Biochemist: How does a nanobody grip a surface that mixes greasy side chains, charges and exposed backbone? That is the problem at this site on bacterial D,D-heptose 1,7-bisphosphate phosphatase.

The target sequence is: MRACVFLDRDGVLNRNVLRDGRQNAPRRLEDYRLLPGVQKAVERLKQAGFAIVVVTNQPDIGNRAVDPAIANAMNERLRSKINPDAIEMCPHTRADGCTCRKPKPGMLLTAAKRLGIDLERSFMVGDRFTDIGAGQAAGCFSILLGDGYGEAAVATPDARAANLPKAVDLILNMQAKPK

The starting nanobody is: QVQLVESGGGPVEAGGSLRLSCAASGRISDSFWMAWFRQAPGKEREFLSVLSIRRGFSSIADSVKGRFTMSRDPAKITVYLQMNGLKPEDTAVYYCAAAQGVIADTPSRPSTYSDWGQGTQVTVSS

Backbone model:
């Protein structure tokens, strides 16, 4: 089984947008912009043999705040730039009660089963504490980018980093304990 | 506040081996890291290795890779540094250090670590 780096999309791979004083997912394709250095960072992980899986909550779809076609176009742009092994997207709101919305681990578990991923040798990188929760519930090493925007901490990350390139430095220098 | 006690240092012949231990006690967080550093006379502290206590992931400095191995006792908050193929250049005071949370580019810097042991002397004779 193969190690994977699970990546949140918004705030990790692409810029957030500020809406009502809060960091949010972009709703327009013109606002979808990759963060500096993320393409090279993902390439470094691929060269080291990691599977790359994007895992993203997109409740704007369930809330009808973004056209699903626009959300898909963002994912296609991302796919063309970093060529991940999978993009897992949860379109649900909290009220929908699904099993895939982070901090539940459903998207990570689904990808791991399909791709033959060893979760205990894998990493989850996100900018929100819900990402940390999902990663830990799946058994991954969790890395928080930034400080979590003042949101309630649902889990304590295993490590912190300023951005994805710095998180990749950490990942490439770490060795998982063999079972 | 974490208290760290190193042990296992002493004299050793070149080519020999030593195993250092560091026991931690006190307030231990979920995101807790322990590291080994050394300081030779007249030199700055040198990073050797770091380990995530919760996850068992570790990193080791290139200068000692293949000779030194860091590990933990899964039943307690104790880490080890197994040192093989020792050389006179390995003579130093070896320090255990601890931190809560680690920024990706800071594990090698002493300022990352808030708690330090008193050190244990390792002396490698030719």
């Amino acid at each position: 089984m193969r190690a994977c780096v699970f990546l949140d999309r918004d705030g990790v791979l692409n810029r957030n947008v500020l809406r009502d004083g809060r960091q949010n997912a972009p709703r327009r394709l013109e606002d979808y912009r990759l963060l500096p250095g993320v393409q090279k960072a993902v390439e470094r992980l691929k060269q080291a043999g990691f599977a790359i899986v994007v895992v993203t909550n997109q409740p704007d779809i369930g809330n009808r705040a973004v056209d699903p076609a626009i959300a898909n176009a963002m994912n296609e742009r991302l796919r063309s730039k970093i060529n991940p092994d999978a993009i897992e997207m949860c379109p649900h709101t909290r009220a929908d009660g699904c099993t895939c919305r982070k901090p539940k681990p459903g998207m990570l578990l689904t990808a791991a089963k399909r791709l033959g991923i060893d979760l205990e040798r894998s990493f989850m990188v996100g900018d929100r504490f819900t990402d940390i929760g999902a990663g830990q519930a799946a058994g991954c090493f969790s890395i928080l980018l930034g400080d979590g925007y003042g949101e309630a901490a649902v889990a304590t990350p295993d490590a912190r980093a300023a951005n994805l390139p710095k998180a990749v430095d950490l990942i490439l220098n770490m060795q998982a304990k063999p079972k | 506040q974490v208290q760290l006690v190193e042990s296992g240092g002493g004299p050793v012949e070149a080519g020999g081996s030593l195993r250092l231990s560091c026991a931690a006690s006190g307030r231990i967080s979920d995101s807790f890291w322990m590291a080994w550093f050394r300081q030779a006379p007249g030199k700055e502290r040198e990073f050797l290795s770091v380990l995530s206590i919760r996850r068992g992931f570790s990193s080791i400095a290139d200068s000692v890779k293949g000779r030194f191995t860091m590990s933990r006792d899964p039943a307690k908050i104790t880490v080890y540094l197994q040192m093989n193929g020792l050389k006179p250049e390995d003579t130093a005071v070896y320090y255990c250090a601890a931190a809560q949370g680690v920024i990706a580019d800071t594990p090698s810097r002493p300022s990352t670590y808030s708690d330090w042991g008193q050190g244990t002397q390792v002396t490698v004779s030719s």

Structural biologist: It has to cover the nonpolar groups while finding partners for the polar ones it buries. All the structures and binding changes here come from computation, not measurement.

At the start, binder W33 in CDR1 and F57 in CDR2 lie against target F141 and M174. Binder R55 forms a salt bridge with target D158, while binder S31, S58 and S59 hydrogen-bond to the target's backbone. Each step mutates the incumbent, the best design so far.

Biochemist: What comes of the first step, D30Y with V102T?

Structural biologist: Predicted binding is about the same, so the starting design stays. In CDR1, D30 grazes target T156, whereas Y30 has no lasting contact. In CDR3, V102 only brushes target A159 and R160, while T102 rests on them and hydrogen-bonds to the P157 backbone. Backbone bonds appear elsewhere too, so the contacts don't explain the lack of gain.

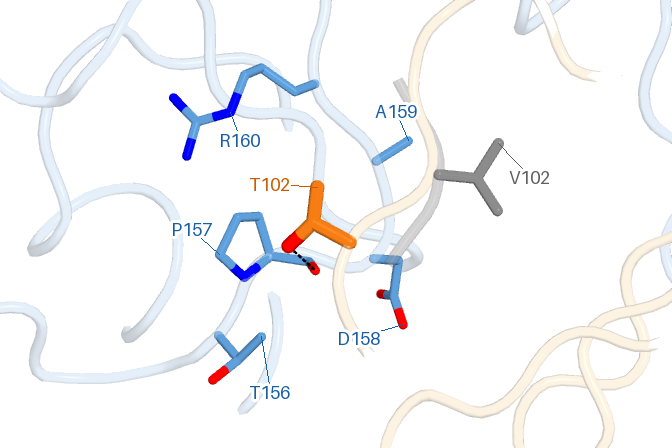
V102T near target P157, A159 and R160, with the old binder laid onto the new pose, the old side chain gray, the new one orange and target residues blue. Dashes in these pictures mark polar contacts in a single prediction; a bond that most other predictions lack is treated as absent in the text.

Biochemist: And G56D, in CDR2?

Structural biologist: It is predicted to impair binding and is dropped. G56 skims target Q175 and K177, while D56 lies against K177 and bonds to it, backbone to backbone. Losing glycine's flexibility may cost something in this loop, but the contacts show no penalty.

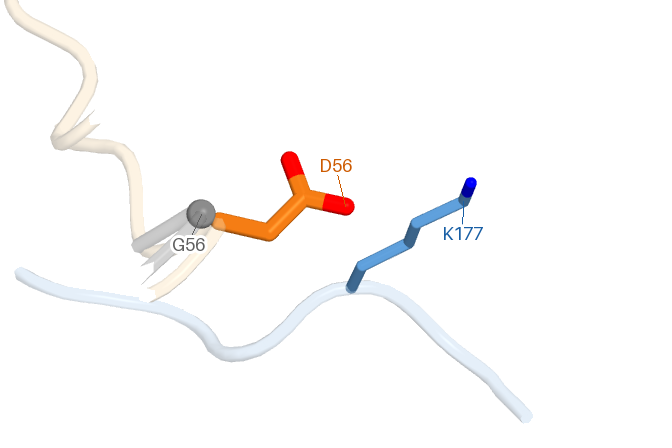
G56D beside target K177.

Biochemist: What about G101S and P107F, in CDR3?

Structural biologist: The pair is predicted to bind better and becomes the incumbent. Position 101 has no stable contact before or after, and F107 just reaches target M174, which proline does not. Binder S59 gains a hydrogen bond to target N173, and binder A104 settles against target A161. The loop may be seated better, though neither mutation can claim the credit alone.

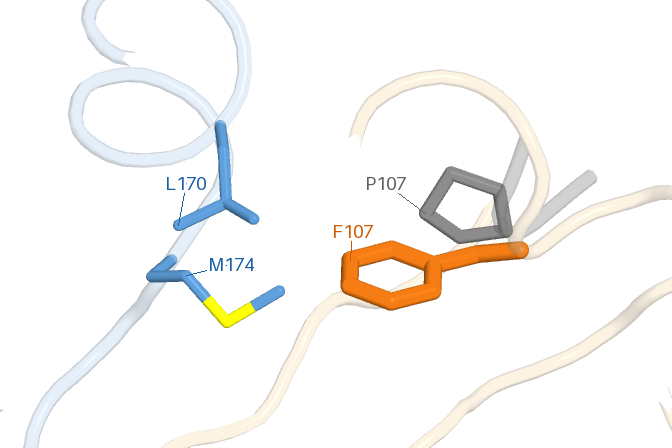
P107F with target L170 and M174.

Biochemist: How do W33I and R55G fare together?

Structural biologist: They are predicted to bind far worse, and the incumbent stands. W33 covers target F141 and M174 and bonds to the D158 backbone, while binder R55 lies along target C140 and F141 and pairs with D158. The mutant cannot be placed reliably. Shrinking both side chains plausibly removes much of the buried surface, but their effects cannot be separated.

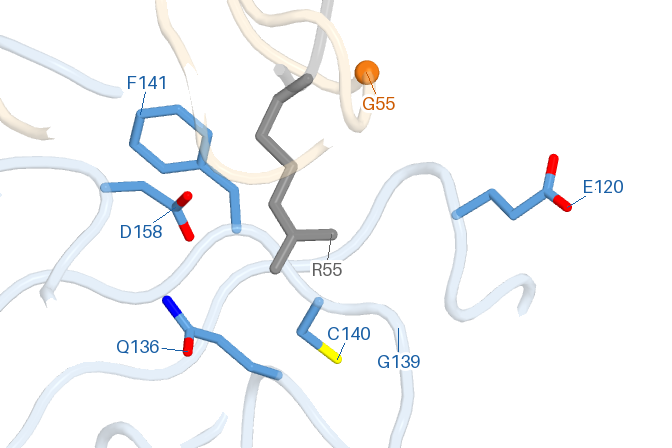
R55G with target C140, F141 and D158.

Biochemist: What does R54G do, next door?

Structural biologist: This one is predicted to bind worse, so arginine stays. R54 makes a salt bridge with target D158 and a hydrogen bond to the T156 backbone. Glycine keeps neither, and binder R55 loses its bond to target C140. New contacts from binder S31 and S101 apparently fail to compensate.

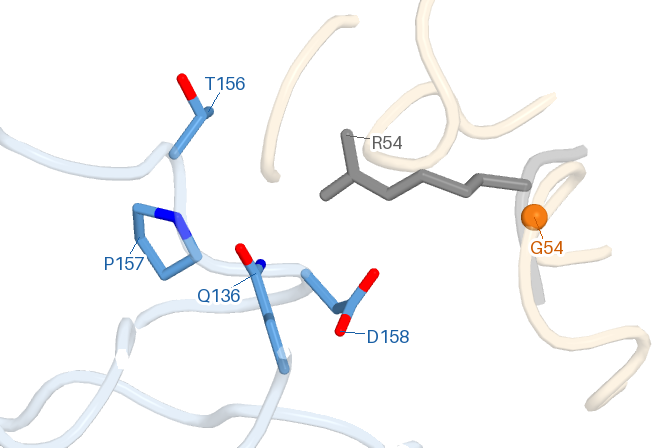
R54G near target T156 and D158.

Biochemist: And R55Y?

Structural biologist: It is predicted to impair binding severely and is discarded. Arginine's contacts with target C140, F141 and D158 give way to a complex with no trustworthy arrangement. A bulky, rigid ring may not fit where a flexible chain does, but that is an inference.

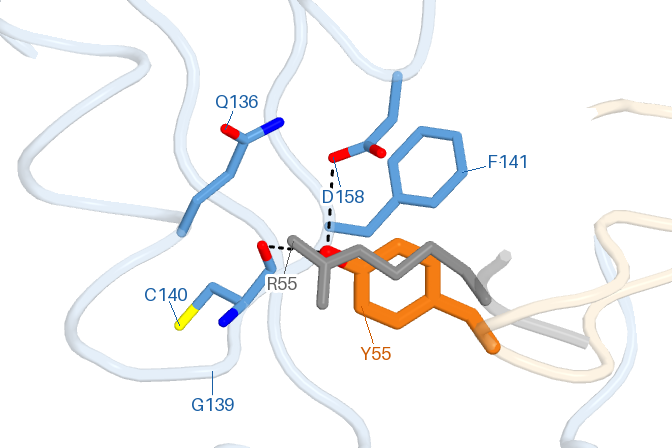
R55Y alongside target C140, F141 and D158.

Biochemist: What happens with D105W, in CDR3?

Structural biologist: The design is predicted to bind much worse, so D105 remains. Its salt bridge with target K166 is traded for tryptophan's glancing contact with A162. Binder F57 also comes off target R121, and binder A104 off target A161, suggesting that the large ring disturbs the wider fit.

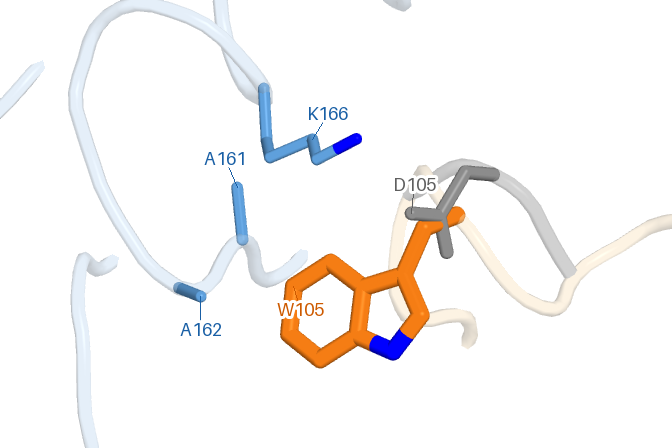
D105W near target A161, A162 and K166.

Biochemist: How about S58H with I103D?

Structural biologist: Together they are predicted to impair binding, and neither is kept. In CDR2, S58 has a backbone bond with target Q175, which H58 exchanges for contact with P178. In CDR3, I103 leans on target R160, while D103 hardly reaches it. Either loss could matter.

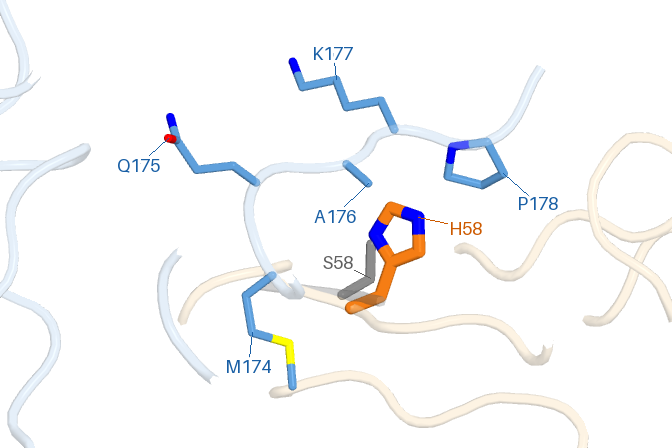
S58H beside the target stretch from M174 to P178.

Biochemist: And S52W with G56N, both in CDR2?

Structural biologist: That variant is predicted to bind far worse and is set aside. S52 sits at the fringe of target F141, and binder G56 skirts target Q175 to K177. No dependable pose emerges for their replacements. Crowding is plausible when two small residues grow, but neither can be singled out.

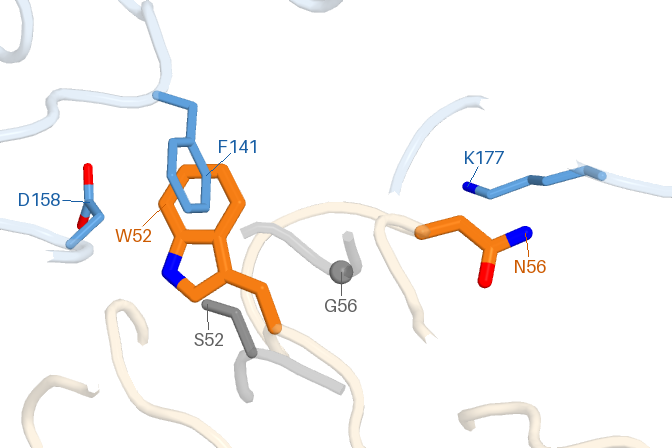
S52W and G56N with target F141, D158 and K177.

Biochemist: What does S29P do in CDR1?

Structural biologist: It is predicted to improve binding and joins the incumbent. Neither serine nor proline holds on to the target. Binder S31 gains contact with target T156, while binder R55 loses its bond to target C140 and its salt bridge with D158. These contacts hardly explain a gain; proline may restrict the loop to a useful shape.

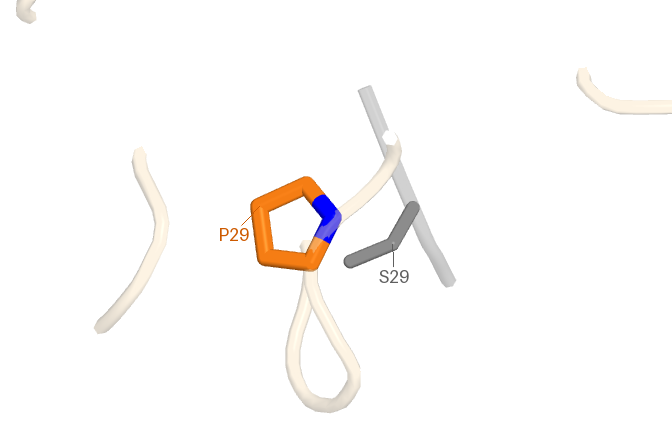
S29P, with no target residue near enough to draw.

Biochemist: What about I103D by itself?

Structural biologist: Predicted binding is essentially unchanged, and I103 stays. Both side chains only graze target R160 here, so the acid finds no salt bridge. This points toward S58H as the trouble in the earlier pair, although the incumbent has changed since.

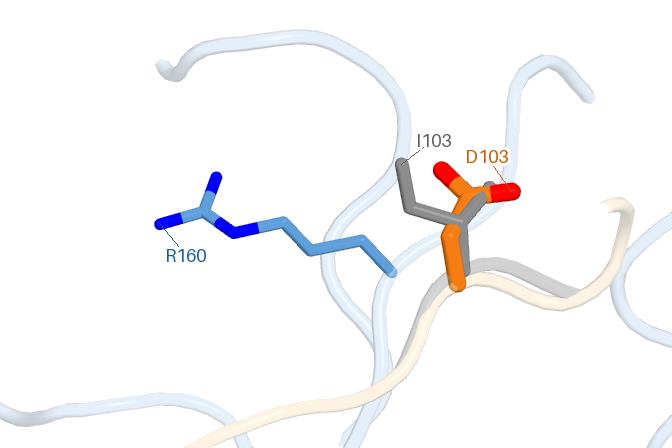
I103D next to target R160.

Biochemist: How do F57V and S58L turn out?

Structural biologist: They are predicted to impair binding greatly and are not retained. F57 spans target R121, F123, F141, M174 and A176, whereas valine merely brushes M174. L58 meets target L170 and M174 but lacks serine's backbone bond to Q175, and the whole binder shifts. Valine seems too small for this largely nonpolar patch, though both mutations may contribute.

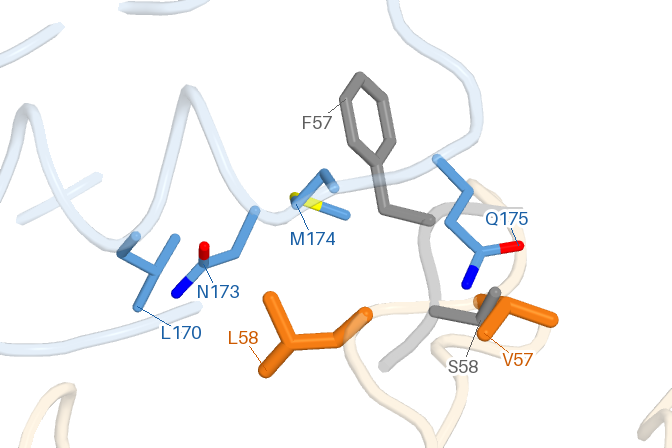
F57V and S58L near target L170, M174 and Q175, with the old binder laid onto the new pose.

Biochemist: And R55N?

Structural biologist: It is predicted to bind about as well, leaving the incumbent in place. R55 now touches target C140, F141 and D158 and bonds to the G139 backbone. Asparagine keeps only F141, while binder R54 gains a hydrogen bond to target Q136. With its salt bridge already gone, R55 appears replaceable.

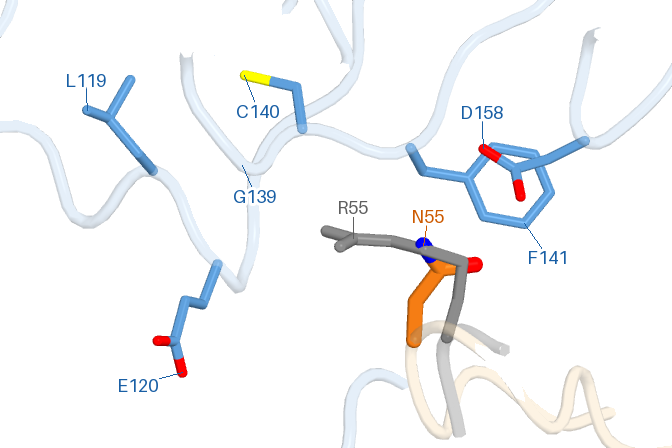
R55N with target G139, C140, F141 and D158.

Biochemist: What follows from V102I and S108T, in CDR3?

Structural biologist: This step is predicted to improve binding, and both carry forward. I102 keeps valine's backbone bond with target R160, adds another with D158 and rests against A159. Position 108 has no settled contact either way. Binder S101 also bonds to the backbone of target P157, though binder F107 leaves target M174. Closer pairing with the target's strand may explain the gain, but neither mutation is tested alone.

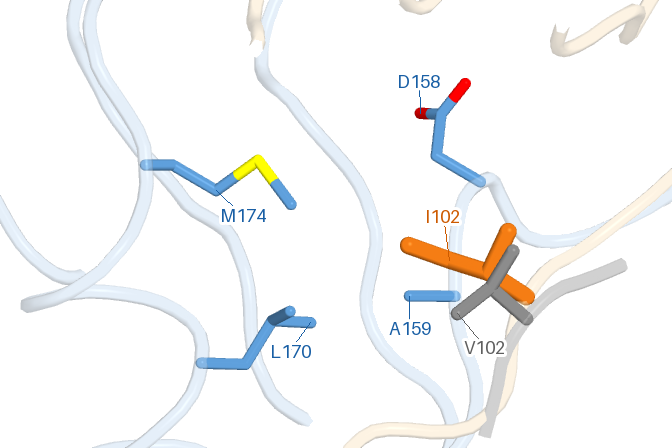
V102I near target D158, A159, L170 and M174.

Biochemist: What about R55V combined with G56D?

Structural biologist: The combination is predicted to bind better and takes over as incumbent. V55 keeps only target F141 among arginine's partners. D56 retains glycine's backbone bond with target K177 and now also nestles against that lysine. Binder R54 picks up target Q136 and the C140 backbone, and binder R72 no longer sits close to the like charge of target K177. Since G56D alone is predicted to impair binding in the starting design, its effect may depend on its surroundings, or valine may outweigh it.

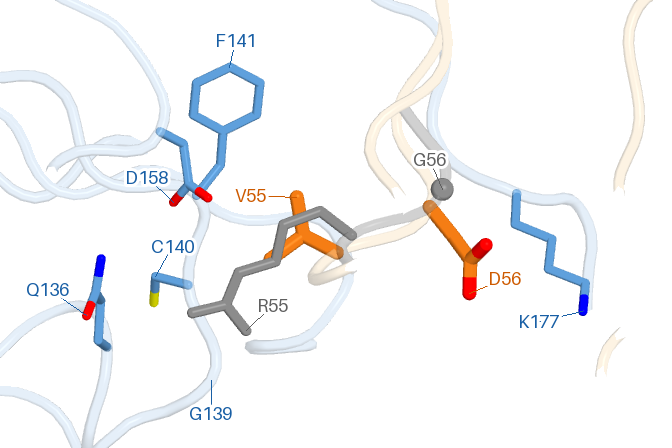
R55V and G56D with target F141, D158 and K177.

Biochemist: How do R54K and S101R fare?

Structural biologist: They are predicted to bind far worse, so both are dropped. R54 engages target Q136, C140 and D158, and binder S101 bonds to the backbone of target P157 and D158. The mutant's placement is too uncertain to read. Lysine keeps the charge without arginine's spread of hydrogen-bond donors, and R101 may crowd the strand; either could be responsible.

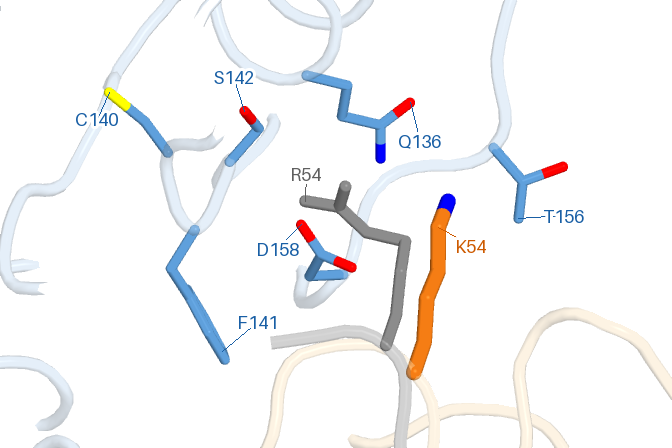
R54K near target Q136, C140 and D158.

Biochemist: And R54M with S59N?

Structural biologist: These are predicted to impair binding sharply, and the incumbent holds. Uncharged M54 keeps none of arginine's contacts. N59 lies on target M174 as serine does, with its hydrogen bond now going to the N173 backbone. Binder S101 also loses its bond to target D158. The contacts implicate position 54 more, without isolating it.

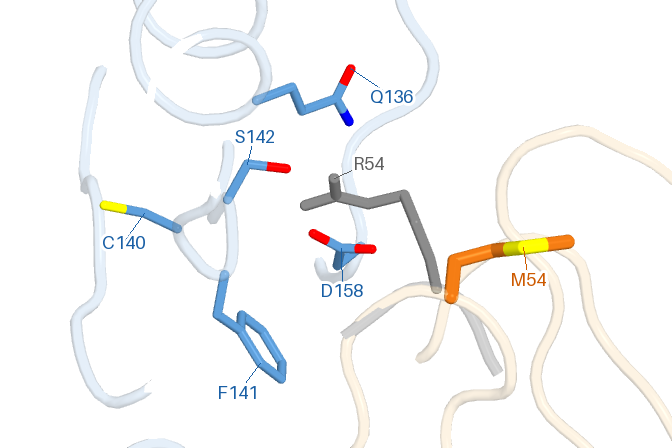
R54M with target Q136, C140 and D158.

Biochemist: What about R54H with S58V?

Structural biologist: The pair is predicted to bind much worse and is not adopted. H54 offers target D158 a hydrogen bond in place of the salt bridge, and loses Q136 and C140. V58 preserves the backbone bond to target Q175 and adds contact with K177, but binder S101 lets go of the target's backbone. Shorter, mostly neutral histidine looks a poor substitute, though valine may share the blame.

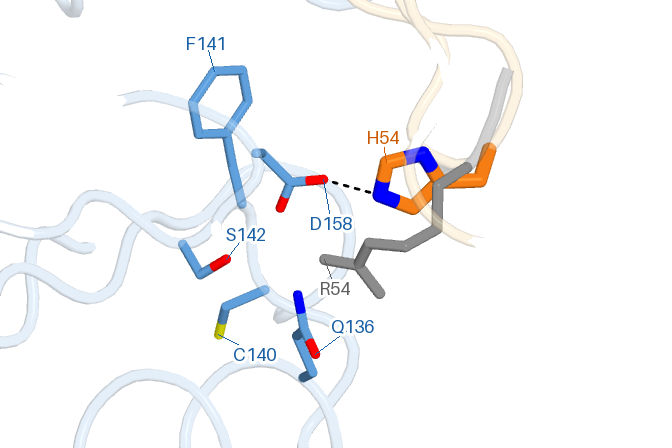
R54H beside target Q136, C140 and D158.

Biochemist: Which design comes out best overall?

Structural biologist: The one carrying S29P, R55V, G56D, G101S, V102I, P107F and S108T. It is predicted to bind far better than the start, with a confidently modelled interface.

Its sequence is: QVQLVESGGGPVEAGGSLRLSCAASGRIPDSFWMAWFRQAPGKEREFLSVLSIRVDFSSIADSVKGRFTMSRDPAKITVYLQMNGLKPEDTAVYYCAAAQSIIADTFTRPSTYSDWGQGTQVTVSS

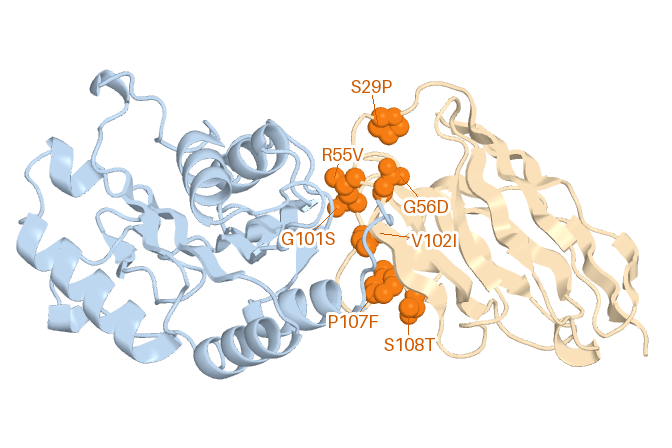
The whole final complex, with the target pale blue, the binder pale orange and side chains that differ from the start as orange spheres.

Biochemist: So what does this target want from a binder?

Structural biologist: The predictions favor aromatic cover for target F141 and M174, supplied by binder W33 and F57, beside an arginine at binder position 54 that pairs with target D158. Backbone hydrogen bonds flank that core: binder D56 and S58 follow target K177 and Q175, while binder S101, I102 and A104 follow target P157 to R160. Nonpolar I102 and F107 lie on target A159 and L170, and proline is favored at binder position 29 even without contact.

Binder position 55 can take a compact valine or asparagine in the later designs. The predictions argue against tyrosine there, tryptophan in place of D105, and replacing R54. With less certainty, because the mutations come in pairs, they also disfavor shrinking W33 or F57 and adding bulk at binder positions 52, 58 or 101.